# Mutational analysis of a minibinder against an FMN reductase-like protein

The target was an NADPH-dependent FMN reductase-like domain-containing protein from Gammaproteobacteria.

Target sequence, possibly a single domain: MKTAIILGTSRKNGNTSQLVDVFLQNTKADVFNLSDFIMSPFDYEHNNLSDDFLSLIDKVLNYEYIIFATPVYWYSMSAQMKIFFDRMSDLVMIEKERGRKLRGKFCALIATGYDNVPAECFEKPFVLSADYFGMLYKGMLYCSCPDTFSELDYNSKIVNFIKSA

Starting binder sequence: GYTPEQQEEIEILRAQLRTVNAELAKLDPIAKAAKGKDDKLYAETRAKIAPLENIQDTLLIKLWKVLHQ

In silico complex, binder last:
Amino acid sequence: MKTAIILGTSRKNGNTSQLVDVFLQNTKADVFNLSDFIMSPFDYEHNNLSDDFLSLIDKVLNYEYIIFATPVYWYSMSAQMKIFFDRMSDLVMIEKERGRKLRGKFCALIATGYDNVPAECFEKPFVLSADYFGMLYKGMLYCSCPDTFSELDYNSKIVNFIKSA
Amino acid sequence: GYTPEQQEEIEILRAQLRTVNAELAKLDPIAKAAKGKDDKLYAETRAKIAPLENIQDTLLIKLWKVLHQ
Repeated sequence: MKTAIILGTSRKNGNTSQLVDVFLQNTKADVFNLSDFIMSPFDYEHNNLSDDFLSLIDKVLNYEYIIFATPVYWYSMSAQMKIFFDRMSDLVMIEKERGRKLRGKFCALIATGYDNVPAECFEKPFVLSADYFGMLYKGMLYCSCPDTFSELDYNSKIVNFIKSA
Repeated sequence: GYTPEQQEEIEILRAQLRTVNAELAKLDPIAKAAKGKDDKLYAETRAKIAPLENIQDTLLIKLWKVLHQ
């Protein structure tokens, strides 16, 4: 299944990026790091359609499985990921043909954080957004990293997630 | 926050959207499998999908506007 990972983090080589690197050792996917794209926040007047959001969407729409990868920041997705999700309003309001192409795609969530498990409110926006667009949400891979990331601690969890997704 | 009337409208729109998305989820694989292999089945399936897509577009816009007022 052709898989894209949308990575949104404030740290180039942080725990989430390292988790994605180990994930890629176990399956093939293309990574779209949101820090490589110029996106301004959602604009009700749509004055920012010439930034990188639509070109990124057109690339991502070529994939059957879309994985969102973000650290847990203040019980929620990263700011970079939140801008991406807010900008998906463009796919509802003015770019409807692009938005229709999300229907039936699989999606999932990969995250790292300090706590043993994230607060319930962390995952809910991804589940509800998938439901809204008619995507099929497959679940979350969460790795607790109270110190630095350790591949040995999470390798079996990653493999099991890939098999069930 | 939302008024009681807005909250009721949100619940109705979400339920309608889930119903339309579920029906499209049944039809989409049939159309995909028929494309290029069974022109009659493909055309018949697309004829069912098209009005549902129009309903979906309407529900998405209505729900977005209520949620983001």

All structures and binding effects were predicted by a model, and experiments might show otherwise.

## The second helix near target Tyr132 and Met93

The first variant changed Leu60 to Val in the binder's second helix, and predicted binding was reduced. Leu60 had packed against target Tyr132 and formed a backbone hydrogen bond with it. The variant could not be placed confidently on the target, so a poorer fit of the shorter, β-branched valine was only an inference. The starting design remained the baseline.

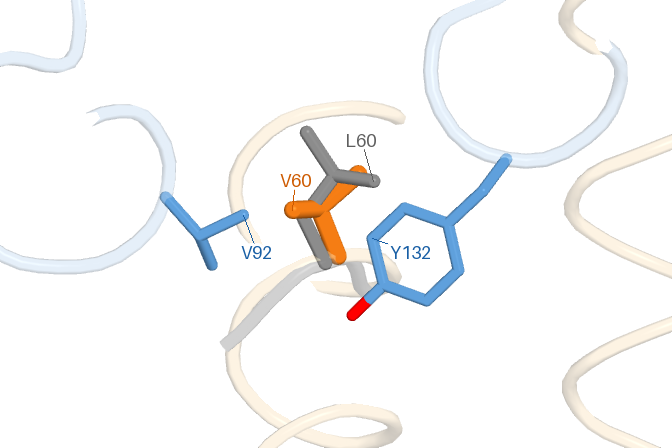
Binder Leu60 to Val, with the old side chain in gray, the new one in orange, and target Val92 and Tyr132 in blue. Only one of the repeated predictions is pictured each time, with dashes for its possible hydrogen bonds; only those that persist from model to model count as bonds in the text.

Mutating Lys65 to Tyr, further along the same helix, left predicted binding essentially unchanged. The lysine had only grazed target Met93, whereas the tyrosine packed against it. Aromatic rings often pair well with methionine, but this contact brought no evident benefit, and the mutation was not kept.

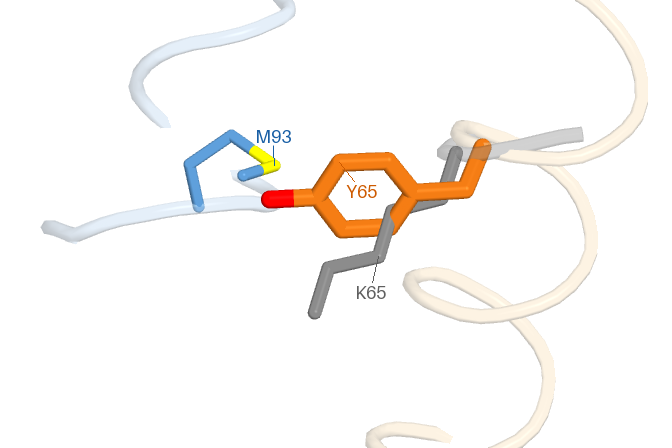
Binder Lys65 to Tyr, beside target Met93.

## The basic patch of target Lys96, Arg100 and Arg103

Changing Asp57 to Val and Ile61 to Met, both in the second helix, sharply decreased predicted affinity. Both original residues had rested against target Lys96, and Asp57 had formed a salt bridge with Arg100. No reliable binding mode emerged. Loss of the charge pair was a plausible cause, although the two mutations could not be separated.

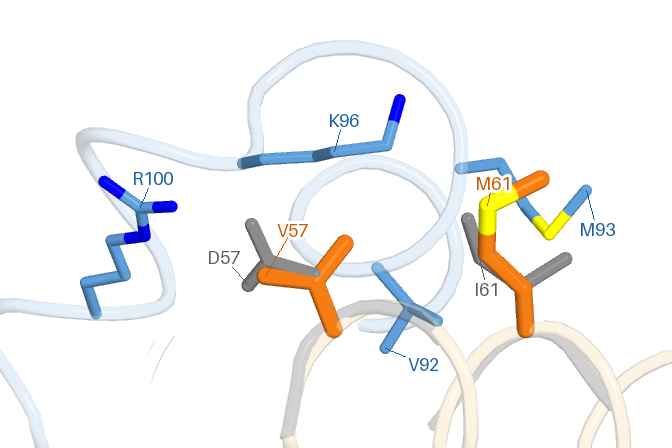
Binder Asp57 to Val and Ile61 to Met, laid onto the earlier design's pose, with target Val92, Met93, Lys96 and Arg100.

A variant combining Asp28 to Met, in the first helix, with Ile61 to Met was far less likely to bind, by the model. It removed the carboxylate that had paired with target Arg103 and altered the side chain lying against Lys96, and its placement was uncertain. Either the lost salt bridge or Met61, shared with the preceding variant, could have been responsible.

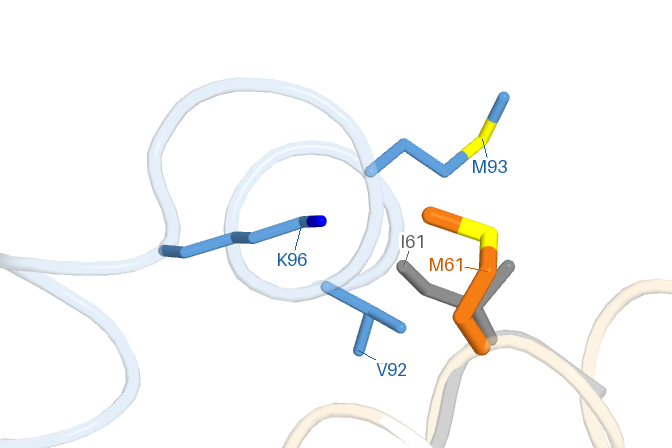
Binder Ile61 to Met, with target Val92, Met93 and Lys96.

With Asp57 to Trp and Lys65 to Trp, the modelled interface deteriorated severely. Bulky rings replaced both the acidic partner of target Arg100 and the lysine near Met93, and the model found no convincing arrangement. Since position 65 had tolerated tyrosine, suspicion fell more on position 57, though tryptophan at 65 was not tested alone.

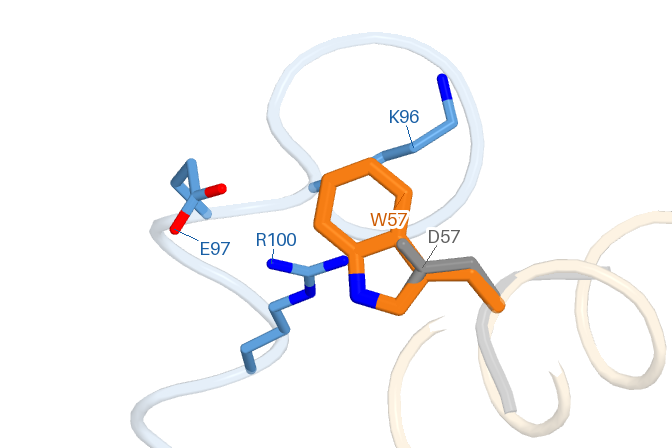
Binder Asp57 to Trp, superimposed on the earlier design's pose, with target Lys96, Glu97 and Arg100.

Pairing Asp57 to Asn with Lys65 to Arg reduced predicted binding. Asparagine preserved the size of aspartate without the charge that attracted target Arg100, while arginine kept a positive charge near Met93. The result was consistent with a need for an acid at position 57, but the second mutation and an unreliable structure left this unproven.

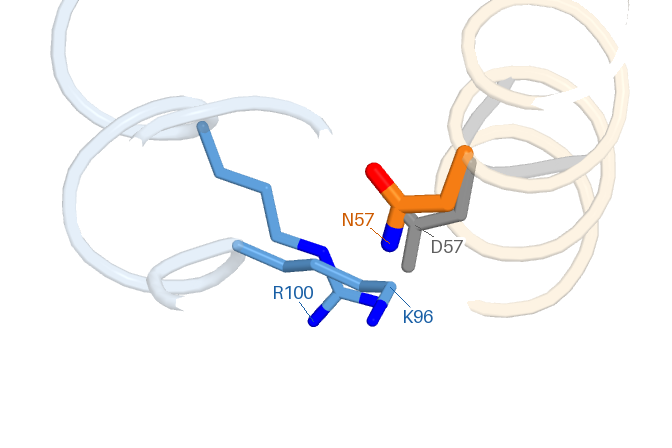
Binder Asp57 to Asn, laid onto the earlier design's pose, with target Lys96 and Arg100.

Mutating Leu24 to Lys in the first helix greatly decreased predicted affinity. Leu24 had lain against target Arg103, whose aliphatic stem offers a nonpolar surface. The new contacts could not be established, but lysine probably sacrificed that fit and brought like charges together. The baseline was still the starting design.

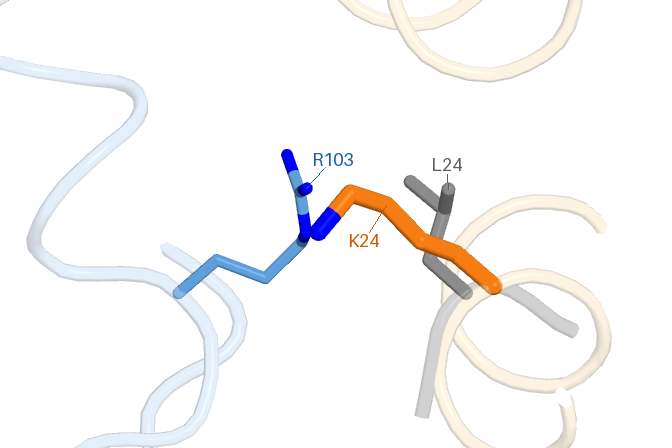
Binder Leu24 to Lys, overlaid on the earlier design's pose, with target Arg103.

## Nonpolar contacts across both helices

Changing Leu17 to Val in the first helix improved predicted binding. Valine packed against target Tyr132 as leucine had, and binder Ile61 gained a contact with target Met93. The smaller residue may have let the helices settle differently, although its own contacts did not explain the gain. This variant became the baseline, and Val17 was carried forward.

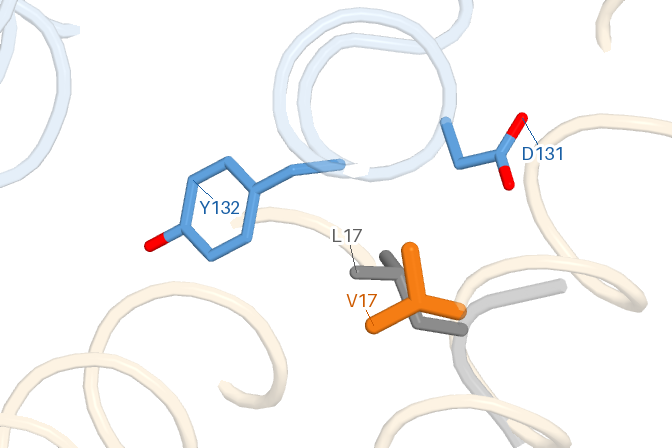
Binder Leu17 to Val, with target Asp131 and Tyr132.

Glu53 to Tyr together with Trp64 to Asp, both in the second helix, made the design far less likely to bind, by the model. Glu53 had formed salt bridges with target Arg100 and Arg103. Trp64 had nestled among target Phe42, Tyr44, Ser89 and Met93, hydrogen bonding to the serine. No trustworthy complex was obtained. Removing the charge pairs or putting a carboxylate in a largely hydrophobic site could each have been costly.

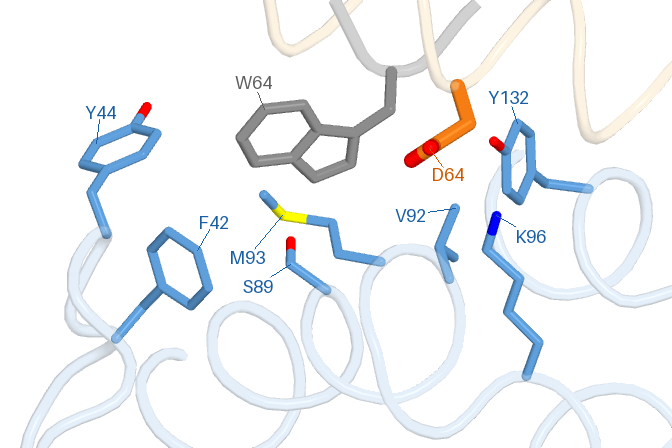
Binder Trp64 to Asp, with target Phe42, Tyr44, Ser89, Val92, Met93, Lys96 and Tyr132.

Predicted affinity decreased on mutating Ile61 to Trp. Isoleucine had touched both target Met93 and Lys96, whereas tryptophan retained only Met93, and binder Asp57 also lost its packing against Lys96. The large ring may have held this stretch of the second helix away from the target.

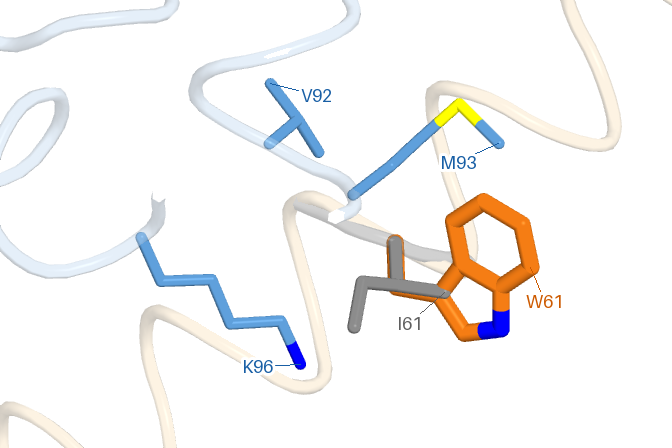
Binder Ile61 to Trp, with target Val92, Met93 and Lys96.

The modelled interface deteriorated with Leu24 to Ile. The new residue still met target Arg103, but binder Val17 lost contact with target Tyr132, and binder Asn21 with target Gly134. Because the two side chains are isomers, their different branching had presumably shifted the seating of the first helix.

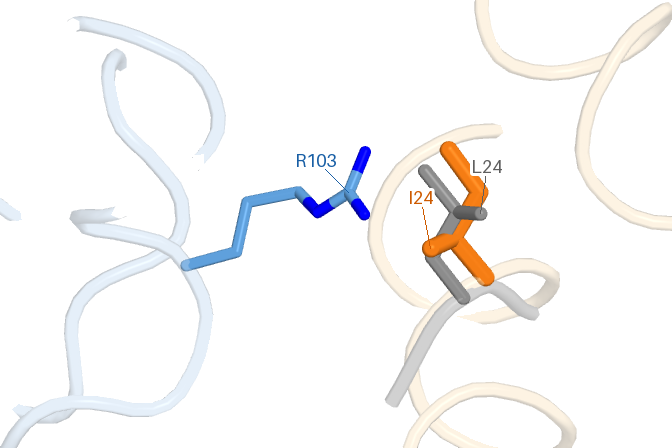
Binder Leu24 to Ile, beside target Arg103.

Combining Arg14 to Phe with Leu24 to Trp in the first helix strongly reduced predicted binding. Arg14 had only brushed target Leu128, while Leu24 had packed against Arg103, and the variant's position on the target was doubtful. The earlier sensitivity of position 24 suggested that tryptophan fitted poorly there, without excluding an effect of Phe14.

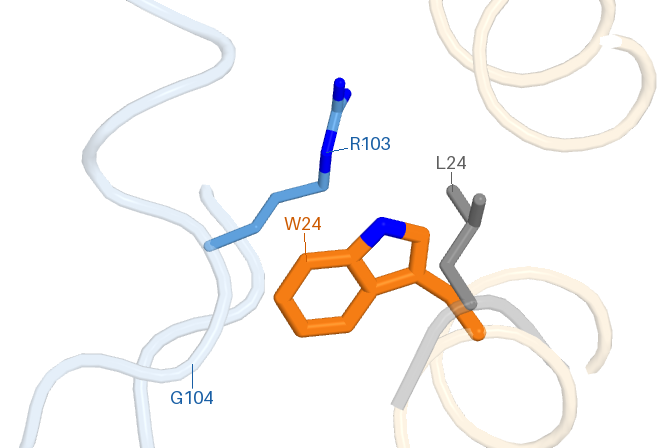
Binder Leu24 to Trp, with target Arg103 and Gly104.

## Target Asp131 to Gly134 and the neighbouring basic patch

Predicted binding was about the same after mutating Leu63 to Trp in the second helix. Either residue packed against target Tyr132. Binder Arg14 and Arg18 gained salt bridges to target Asp131, and binder Trp64 reached target Val92. However, binder Val17 lost its contact with Tyr132, and binder Asn21 lost both its hydrogen bond to the Asp131 backbone and its packing against target Gly134. These changes apparently cancelled, and Leu63 was retained.

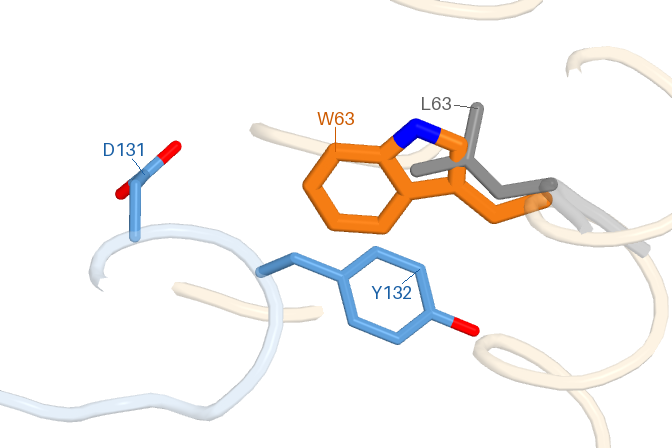
Binder Leu63 to Trp, with target Asp131 and Tyr132.

Changing Leu60 to Phe decreased predicted affinity. Phenylalanine preserved the interactions with target Tyr132 and also reached Phe133. Binder Arg18, Asn21 and Trp64 gained contacts with target Asp131, the Tyr132 backbone and Val92, respectively, while binder Val17 parted from Tyr132. These contacts did not readily explain the decline, but leucine had now outperformed both a smaller and a larger residue.

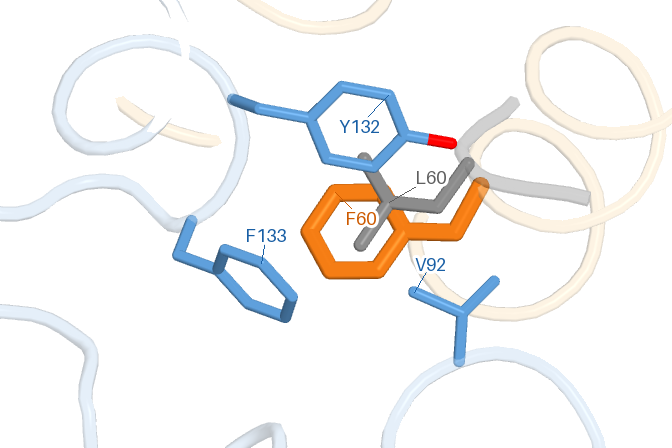
Binder Leu60 to Phe, with target Val92, Tyr132 and Phe133.

A variant carrying Arg14 to Val and Asp57 to Lys was much less likely to bind, by the model. Arg14 had made only glancing contact with target Leu128, whereas the charge reversal replaced the partner of target Arg100 with a cation, also close to Lys96. Repulsion was a reasonable inference, though the variant lacked a dependable structure and neither mutation was isolated.

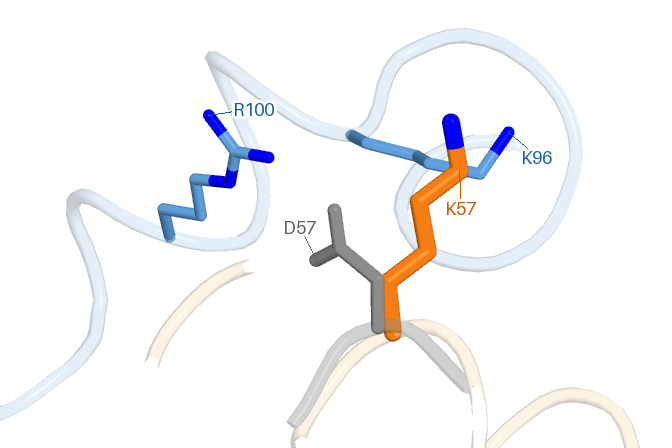
Binder Asp57 to Lys, laid onto the earlier design's pose, with target Lys96 and Arg100.

With Asn21 to Tyr in the first helix and Ile61 to Val in the second, predicted affinity increased greatly. Asn21 had touched target Gly134 and hydrogen bonded to the Asp131 backbone. Tyr21 spread across target Arg103, Tyr132, Phe133 and Gly134, bonding instead to the Tyr132 backbone. Val61 kept the contact with target Met93 but not Lys96, and binder Trp64 gained one with target Val92. Binder Val17 no longer packed against Tyr132, and binder Glu53 lost its salt bridge to target Arg100. The broad aromatic contact may have outweighed these losses, but the gain belonged to the pair, and both mutations were kept.

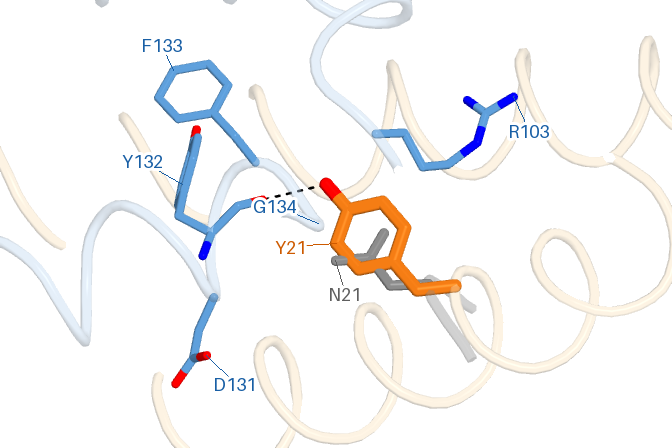
Binder Asn21 to Tyr, with target Arg103, Asp131, Tyr132, Phe133 and Gly134.

## The interface as a whole

The best design carried Leu17 to Val, Asn21 to Tyr and Ile61 to Val. Its interface was modelled with confidence, and its predicted binding was greatly improved over the start.

Final binder sequence: GYTPEQQEEIEILRAQVRTVYAELAKLDPIAKAAKGKDDKLYAETRAKIAPLENIQDTLLVKLWKVLHQ

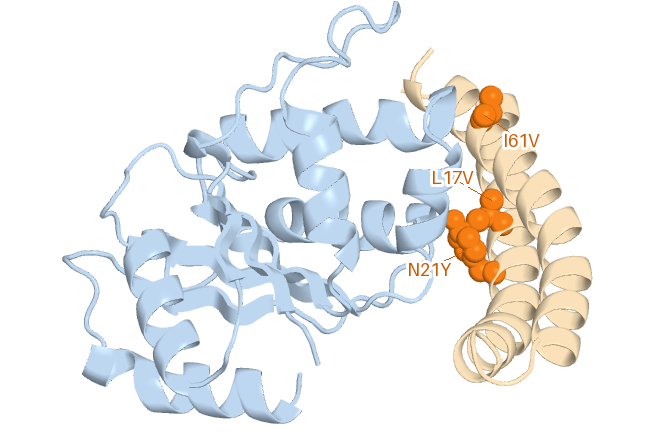
The final complex, with the target in pale blue, the binder in pale orange, and side chains that differ from the start as orange spheres.

The predictions favored closely fitted nonpolar contacts alongside acidic residues. On the binder, this meant Leu60 against target Tyr132, Leu24 against target Arg103, and Trp64 in the site around target Phe42, Tyr44 and Met93. Valine was preferred to leucine at position 17, and tyrosine at 21 was favored together with valine at 61. Binder Asp28, Glu53 and Asp57 complemented target Arg103 and Arg100, although none of these acids was mutated alone. Binder Lys32, Gln56 and His68 made polar contacts whose importance went untested.

The predictions argued against removing or reversing the charge at position 57, replacing either Leu24 or Leu60, enlarging residue 61 and, more tentatively, putting an acid at 64. Tryptophan at 63 and tyrosine at 65 were tolerated without predicted benefit, so added bulk and extra contacts were not in themselves what the model favored.